# Shaping a nanobody against an archaeal ferredoxin

The nanobody covered a patch of an archaeal ferredoxin made up of a short helix and the loops on either side of it. Methionine, valine and proline side chains gave this surface a hydrophobic character, while a serine, a glutamate and exposed backbone offered hydrogen bonds. All structures and binding effects described here were computed, not measured.

Target sequence: MPRPKLKINPAKCTGCEMCVSVCTMVHEKVVNPKRSRIRIVKEKNFDFKIIVCMQCEDPACVKACPVNAIYIHEKLNIPIVDSEKCTGCGKCVEACPFKAIWIDPVTKKAIKCDLCMGDPQCVKYCSAEAITYG

Starting nanobody: QVQLVESGGGLVQAGGSLRLSCVVSGSISNIYSMGWYRQAPGKQRELVAAIHSLGMPIYVDSVKGRFTISKDNAKKTVYLQMNSLKPEDTADYFCNLIDYEYYGEGVWGQGTQVTVSS

Here is the predicted structure of the unmutated complex.
């Protein structure tokens, strides 16, 4: 079975960044765009790029982690960062071909989208349906 | 230099209402969001509500349906309308501003105390 993942349609994105804000609210109980696990990049002429973990079938981040802090969750079937094992070394950041994993400026640990453990909140706040799940 | 000044706190009975105001002064170029946080004694500061630069509000579950965040761009003011107040809402309430260029926690106000008596 393919890994579950967010479905991204940037052509529908309005650039409102509700997904960014709700991601930090759910995970960190703050609104802070630097701590989000999804990013919106503004292009010219109201075009937007949506950067979020693609939940790769053969994840480079898992292979790159020297302390095995990134594992495949048994039930979700996606890569998850174990923050207790993570040292913040950044090898997963360098390895991700989509640049969709980064270091949290507060915890100094790697963060990436985890689908909110199967109930992605960013989808619920994307009224334009540029981000869907299924 | 950006300053945030909160007002509207006070003592109120359970079930009552208060409206907090946060006035922004100084030069600010790129606001990402403004929000309200609260801190009860011995607890960490926690998000209550935020309003994004593009106008959509976000609320924590404990205040949904009771609190409303809004803004008045002409007055450079963010409001928190607090209805159906409960004793557990007792805290210092702080206004916060995040701009796109600042790293970290952004700019904070001095706080305004809300006390809800039972």
């Amino acid at each position: 079975m393919p890994r579950p993942k967010l479905k991204i349609n940037p052509a529908k994105c309005t650039g409102c960044e509700m997904c960014v804000s709700v991601c930090t609210m759910v995970h960190e109980k703050v609104v802070n765009p630097k701590r989000s696990r999804i990013r919106i990049v503004k292009e010219k002429n109201f075009d937007f790029k949506i950067i979020v973990c693609m939940q790769c079938e053969d994840p480079a981040c898992v292979k790159a982690c020297p302390v095995n802090a990134i594992y495949i969750h048994e039930k979700l079937n996606i890569p998850i960062v174990d923050s207790e094992k993570c040292t913040g070394c950044g090898k997963c950041v360098e390895a991700c071909p989509f640049k969709a994993i980064w270091i949290d400026p507060v915890t100094k640990k790697a963060i990436k989208c985890d689908l909110c453990m199967g109930d992605p909140q960013c989808v619920k706040y994307c009224s334009a349906e540029a981000i869907t799940y299924g | 230099q950006v300053q945030l000044v909160e007002s509207g706190g006070g003592l109120v009975q359970a079930g009552g209402s208060l409206r907090l105001s946060c006035v922004v002064s100084g030069s600010i170029s790129n606001i990402y969001s403004m929000g309200w946080y609260r801190q009860a004694p011995g607890k960490q500061r926690e998000l209550v509500a935020a309003i994004h630069s593009l106008g959509m509000p976000i609320y924590v579950d404990s205040v949904k349906g009771r609190f409303t965040i809004s803004k008045d761009n002409a007055k450079k003011t963010v409001y928190l309308q607090m209805n159906s107040l409960k004793p557990e809402d007792t805290a210092d309430y702080f206004c916060n501003l995040i701009d796109y260029e600042y790293y970290g926690e952004g700019v904070w106000g001095q706080g305004t105390q809300v006390t809800v008596s039972s």

Numbering runs sequentially along each chain and follows no antibody scheme. In the starting model, the binder's Y32 in CDR1 lay between the helix and the loops, and CDR2 covered the target from C16 to M25. Framework residues Y37 and L47 met target V30 and V31, while I98 in CDR3 rested on target P33. Each variant was made from the current lead, and a change was carried forward only if it improved predicted binding.

## 1. Y32L

The binder's Y32 packed against target E17, V31 and P33 and hydrogen-bonded to target S21. With leucine there, the model predicted severely impaired binding. The variant could not be placed reliably on the target, which suggested that a shorter side chain with no hydroxyl could not anchor CDR1.

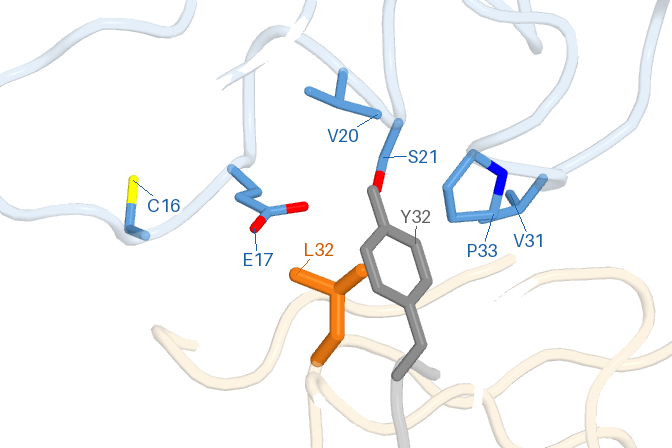
Y32L, with the old side chain in gray, the new one in orange and target residues including E17, S21, V31 and P33 in blue. Here and below, any dashes link polar atoms that lie close in one sampled model; the text counts only contacts that most of the models share.

## 2. Y102R

Y102 in CDR3 only grazed target K34. Against the current lead, the arginine variant ranked higher for predicted binding, and the change was kept. R102 made no persistent contact, although binder I98 gained packing against target V31. The benefit may have been indirect, through the way the loop settled.

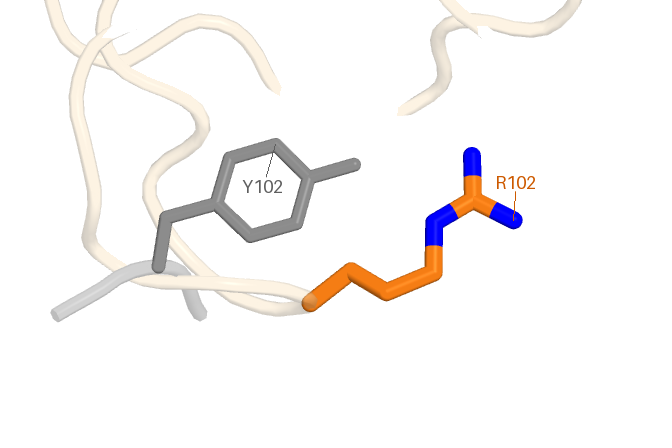
Y102R, with no target residue near enough to be drawn.

## 3. H52Y

H52 in CDR2 hydrogen-bonded to the backbone of target C16 and lay against target M18 and S21. With tyrosine installed, the nanobody was expected to be a far inferior binder. No dependable bound arrangement emerged, probably because the larger ring did not fit so close to the target backbone.

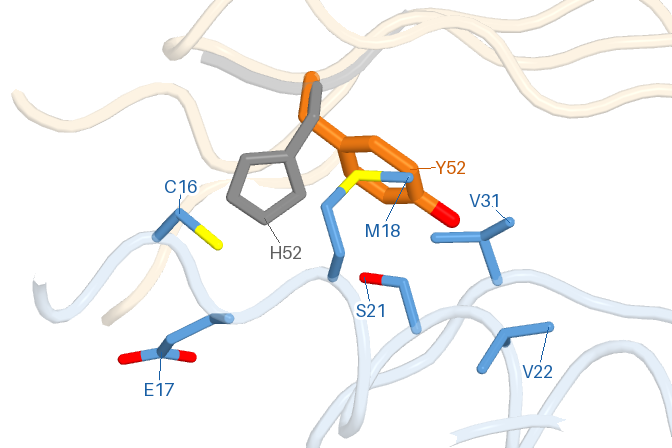
H52Y among target residues including C16, M18 and S21.

## 4. Y100S

Y100 in CDR3 made only glancing contact with target E17. The change to serine was computed to be roughly neutral for affinity. S100 had no regular partner on the target, so the aromatic ring seemed to contribute little in this lead.

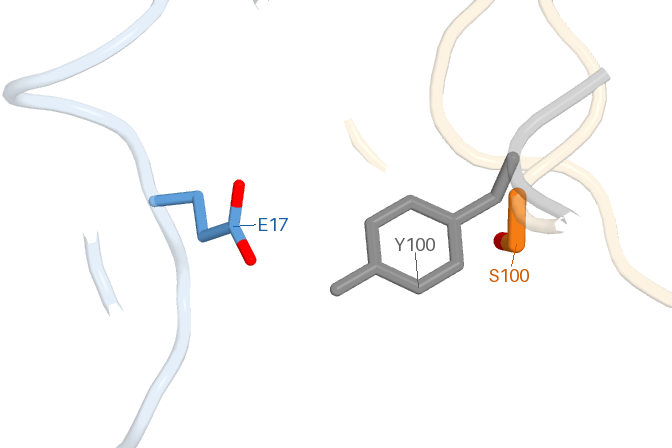
Y100S beside target E17.

## 5. Y100K

The same tyrosine, at the fringe of target E17, was next changed to lysine. Modelled binding was essentially unaltered, and tyrosine stayed. K100 did form a salt bridge with target E17, but an exposed ion pair often barely repays the cost of shedding water, which may have been the case here.

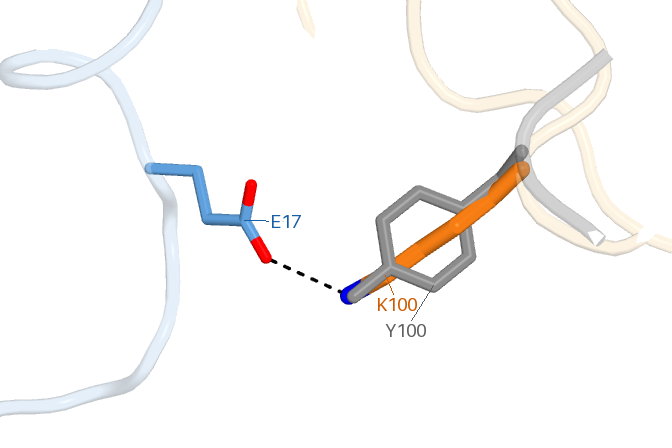
Y100K beside target E17.

## 6. Y32I

In the current lead, binder Y32 hydrogen-bonded to target E17 and S21 and packed against E17 and P33. The isoleucine variant ranked far lower for predicted binding. Like leucine, it left the complex without a well-defined pose. Hydrophobicity alone appeared insufficient, though neither variant separated the value of the ring from that of its hydroxyl.

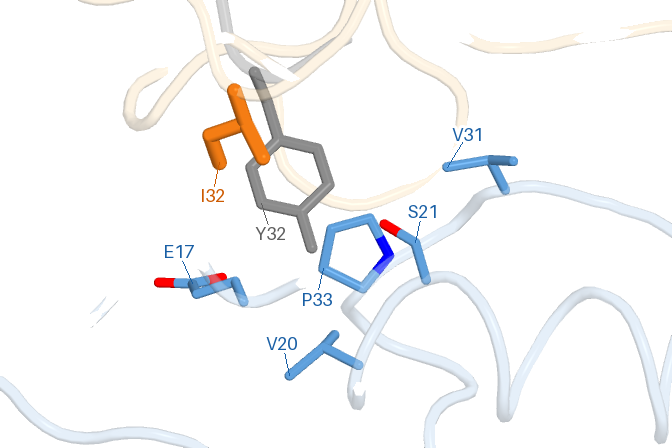
Y32I with target E17, V20, S21, V31 and P33.

## 7. L54Q

L54 in CDR2 rested against target C16. With glutamine in its place, the nanobody was predicted to be a superior binder, and L54Q joined Y102R in the current lead. Q54 packed against the same cysteine, so the contacts did not explain the gain. An amide may simply have suited a partly exposed position better.

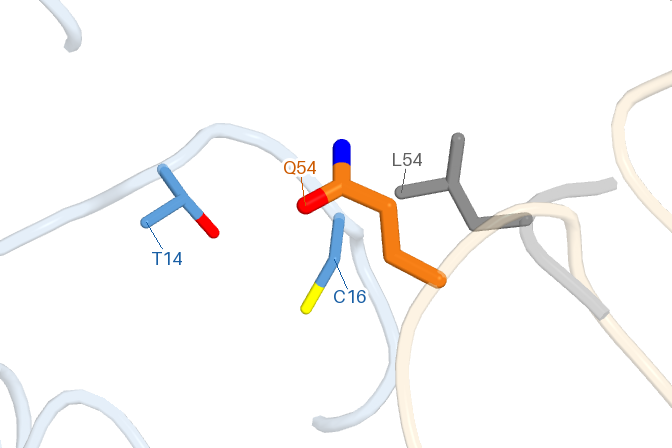
L54Q near target T14 and C16.

## 8. G106E

G106 in CDR3 had no lasting contact with the target. Glutamate there was predicted to reduce affinity. E106 just brushed target V31, and binder A50 and M56 gained packing, but binder Y103 lost its hydrogen bond to target E17 and its contact with target P33. Adding a side chain to the glycine may have reshaped CDR3.

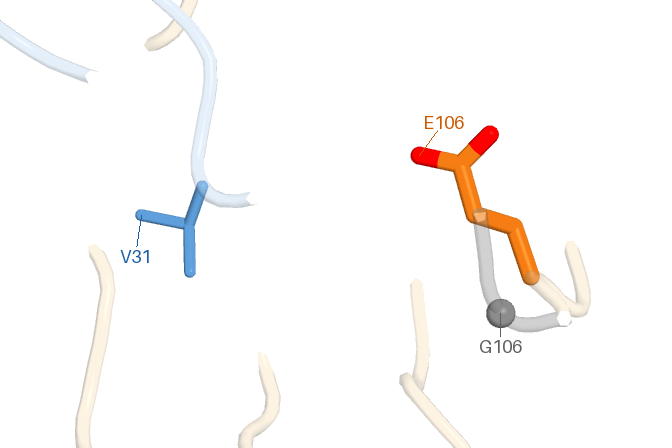
G106E near target V31.

## 9. I58Y

I58 in CDR2 sat on the target helix among M18, S21, V22 and M25. For tyrosine, the model returned greatly impaired binding. Y58 reached target Y125 but kept only M25 of the old partners, and binder L47 came away from target V30 and V31. Binder Y32 picked up target V31, yet the bulky new ring had probably disturbed the fit of the framework.

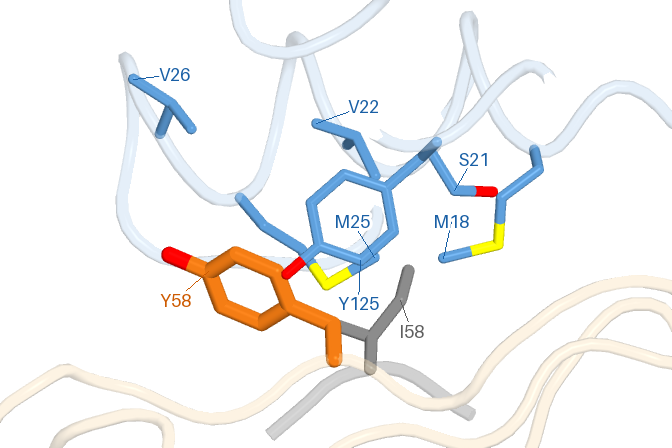
I58Y with target residues including M18, S21, V22, M25 and Y125.

## 10. Y100K

Binder Y100, still only skimming target E17, was again changed to lysine, now in a lead carrying L54Q. This variant ranked lower than the current lead for predicted binding. K100 formed no salt bridge this time, and binder I98 lost its packing against target P33. The effect of this lysine apparently depended on the rest of the binder.

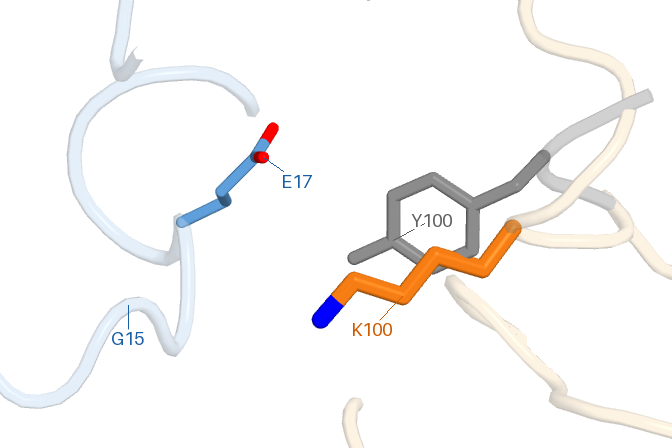
Y100K with target G15 and E17.

## 11. Y103F

Y103 in CDR3 hydrogen-bonded to target E17 and lay against target P33 and K34. With phenylalanine installed, the nanobody was expected to be a poorer binder. F103 retained only the K34 contact, and binder Q54 slipped off target C16. The hydroxyl probably helped to position the ring in this lead.

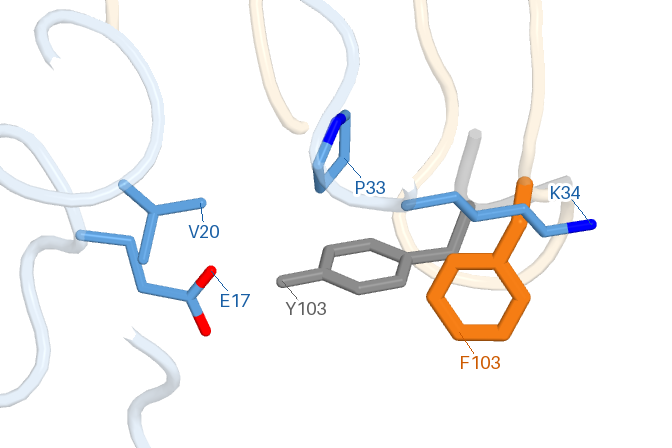
Y103F with target E17, V20, P33 and K34.

## 12. P57I

P57 in CDR2 made marginal contact with target Y125. Isoleucine was computed to reduce affinity sharply. I57 scarcely reached target M18, while neighbouring binder M56 moved from target Y125 to M18. So large a loss at such a peripheral contact suggested that proline mattered by constraining the CDR2 backbone.

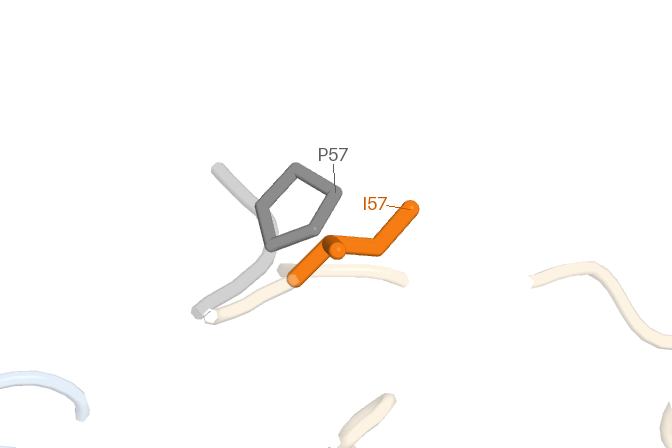
P57I, with no target residue close enough to appear.

## 13. H52N

Binder H52 now packed against target M18 and S21 and hydrogen-bonded to that serine. The model predicted improved binding for asparagine, and the change entered the current lead. N52 hydrogen-bonded to the backbone of target C16, and binder A50, M56 and I98 gained packing against target V31, M18 and N32, respectively. In exchange, M56 left target Y125, I98 left target V31, and binder Y32 lost its bond to target S21. Taken with H52Y, this pointed to a site suited to a compact polar side chain.

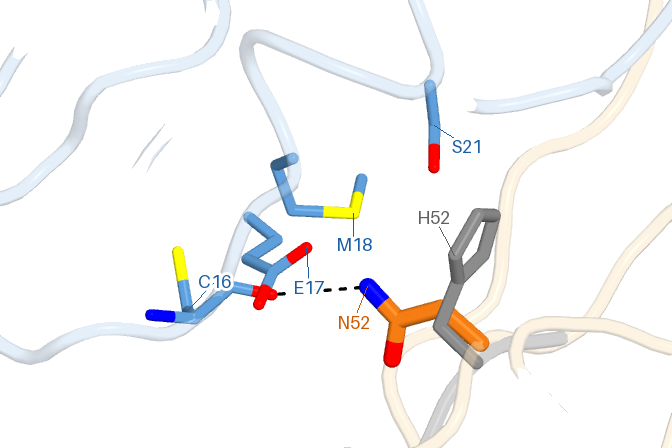
H52N with target C16, E17, M18 and S21, the old binder superimposed on the new pose.

## 14. I98T

I98 in CDR3 lay against target N32 and P33. The threonine variant ranked about level with the current lead for predicted binding and was not kept. T98 held on to N32 alone and binder L47 lost target V30, while binder Y32 gained hydrogen bonds to target S21 and the backbone of target E17. The gains and losses plausibly cancelled.

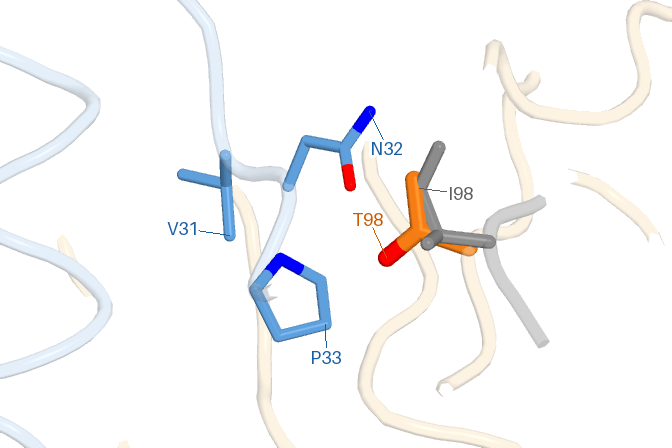
I98T with target V31, N32 and P33.

## 15. M56N

M56 in CDR2 packed against target M18. With asparagine there, the nanobody was predicted to be an inferior binder. N56 still met M18 and hydrogen-bonded to the backbone of target C16. Binder S33 and K64 also gained bonds, to target V31 and Y125, whereas binder D99 lost its backbone bond to target K34. The new polar contacts may have been a poor trade for methionine's flexible nonpolar surface.

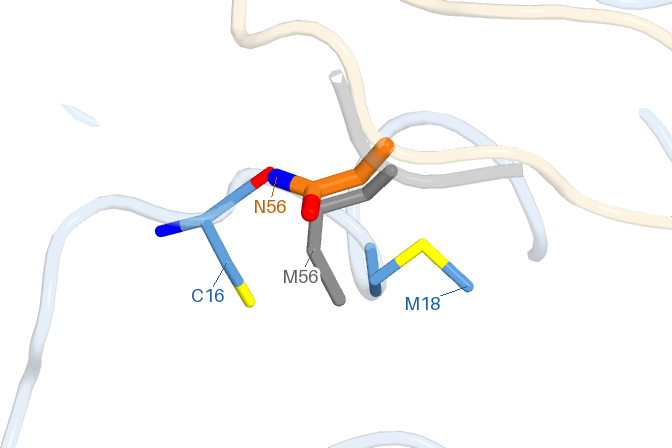
M56N with target C16 and M18.

## 16. Y103W

By this stage binder Y103 only brushed target K34. Tryptophan was classed as about neutral for predicted affinity, and tyrosine stayed. W103 touched K34 just as lightly, so the larger ring seemed to be accommodated without finding useful surface.

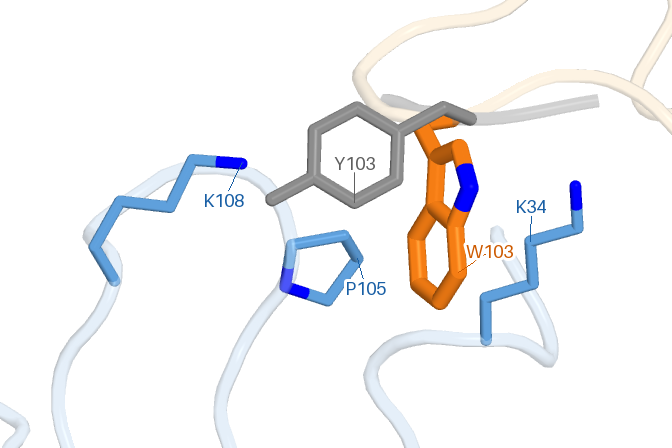
Y103W with target K34, P105 and K108.

## 17. E101D

E101 in CDR3 lay just within reach of target K34. Modelled binding was about the same with aspartate, and the change was not carried forward. D101 kept both the charge and the faint contact, suggesting that side-chain length mattered little here.

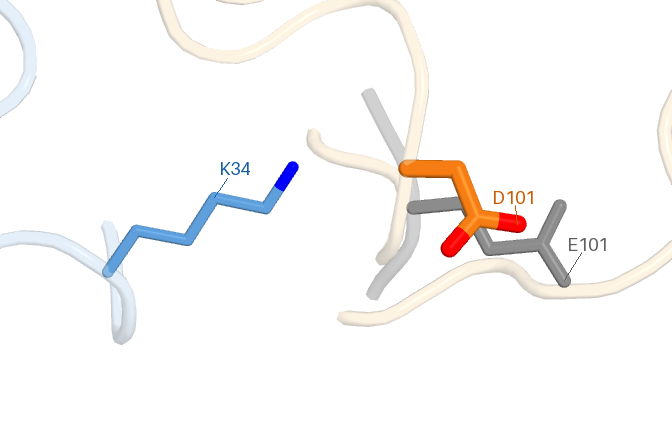
E101D beside target K34.

## 18. Y100I

Binder Y100 now hydrogen-bonded to target K34 through its own backbone. Compared with the current lead, the isoleucine variant ranked lower for predicted binding. I100 merely grazed K34, and the backbone bond from binder D99 to that lysine also disappeared. A β-branched side chain may have disfavoured the loop shape that presented these backbone groups.

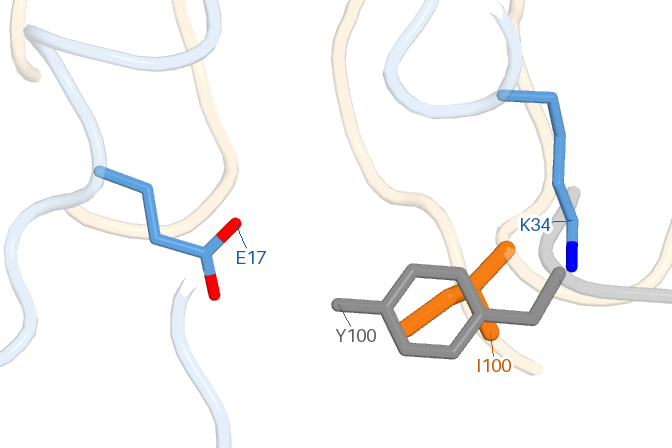
Y100I with target E17 and K34.

## What this target wants from a binder

The best design was H52N/L54Q/Y102R, with a confidently modelled interface and far better predicted binding than the start.

Final nanobody: QVQLVESGGGLVQAGGSLRLSCVVSGSISNIYSMGWYRQAPGKQRELVAAINSQGMPIYVDSVKGRFTISKDNAKKTVYLQMNSLKPEDTADYFCNLIDYERYGEGVWGQGTQVTVSS

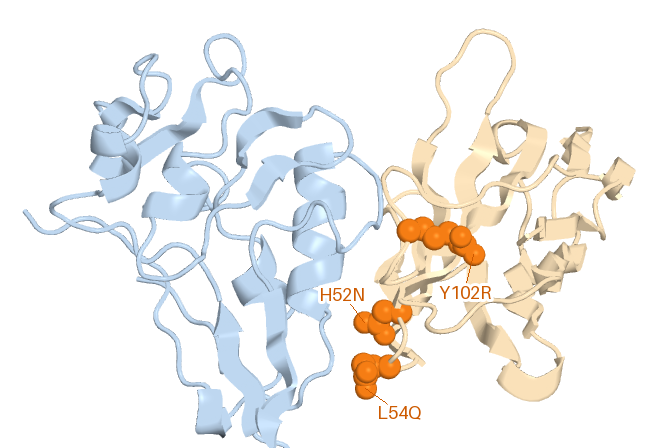
The final complex, with the target in pale blue, the binder in pale orange and the side chains of H52N/L54Q/Y102R as orange spheres.

The predictions favored a tyrosine at binder position 32, hydrogen-bonding to target E17 and packing against target P33, next to a closely fitted hydrophobic surface. On that surface, binder I58 lay along the target helix and M56 covered target M18, with P57 probably holding their backbone in shape. Binder Y37, L47 and A50 gathered around target V31, though they were never varied. Beside target C16 the preference turned polar, with a compact asparagine at binder position 52 and glutamine at 54.

In CDR3, the final model relied largely on backbone, with binder D99, Y100 and R102 bonding to target K34 and binder G104 to target N32. Binder I98 and E105 added packing, the latter against target V106. The predictions favored arginine over tyrosine at 102 and tolerated threonine at 98, aspartate at 101 and tryptophan at 103.

They argued most strongly against leucine or isoleucine at binder position 32, a bulky tyrosine at 52 or 58, and isoleucine in place of P57. M56N, Y100I, Y103F and G106E were also disfavored in the leads where they were tried, and lysine at 100 was neutral at best. An added salt bridge or hydrogen bond was not enough by itself to improve predicted binding.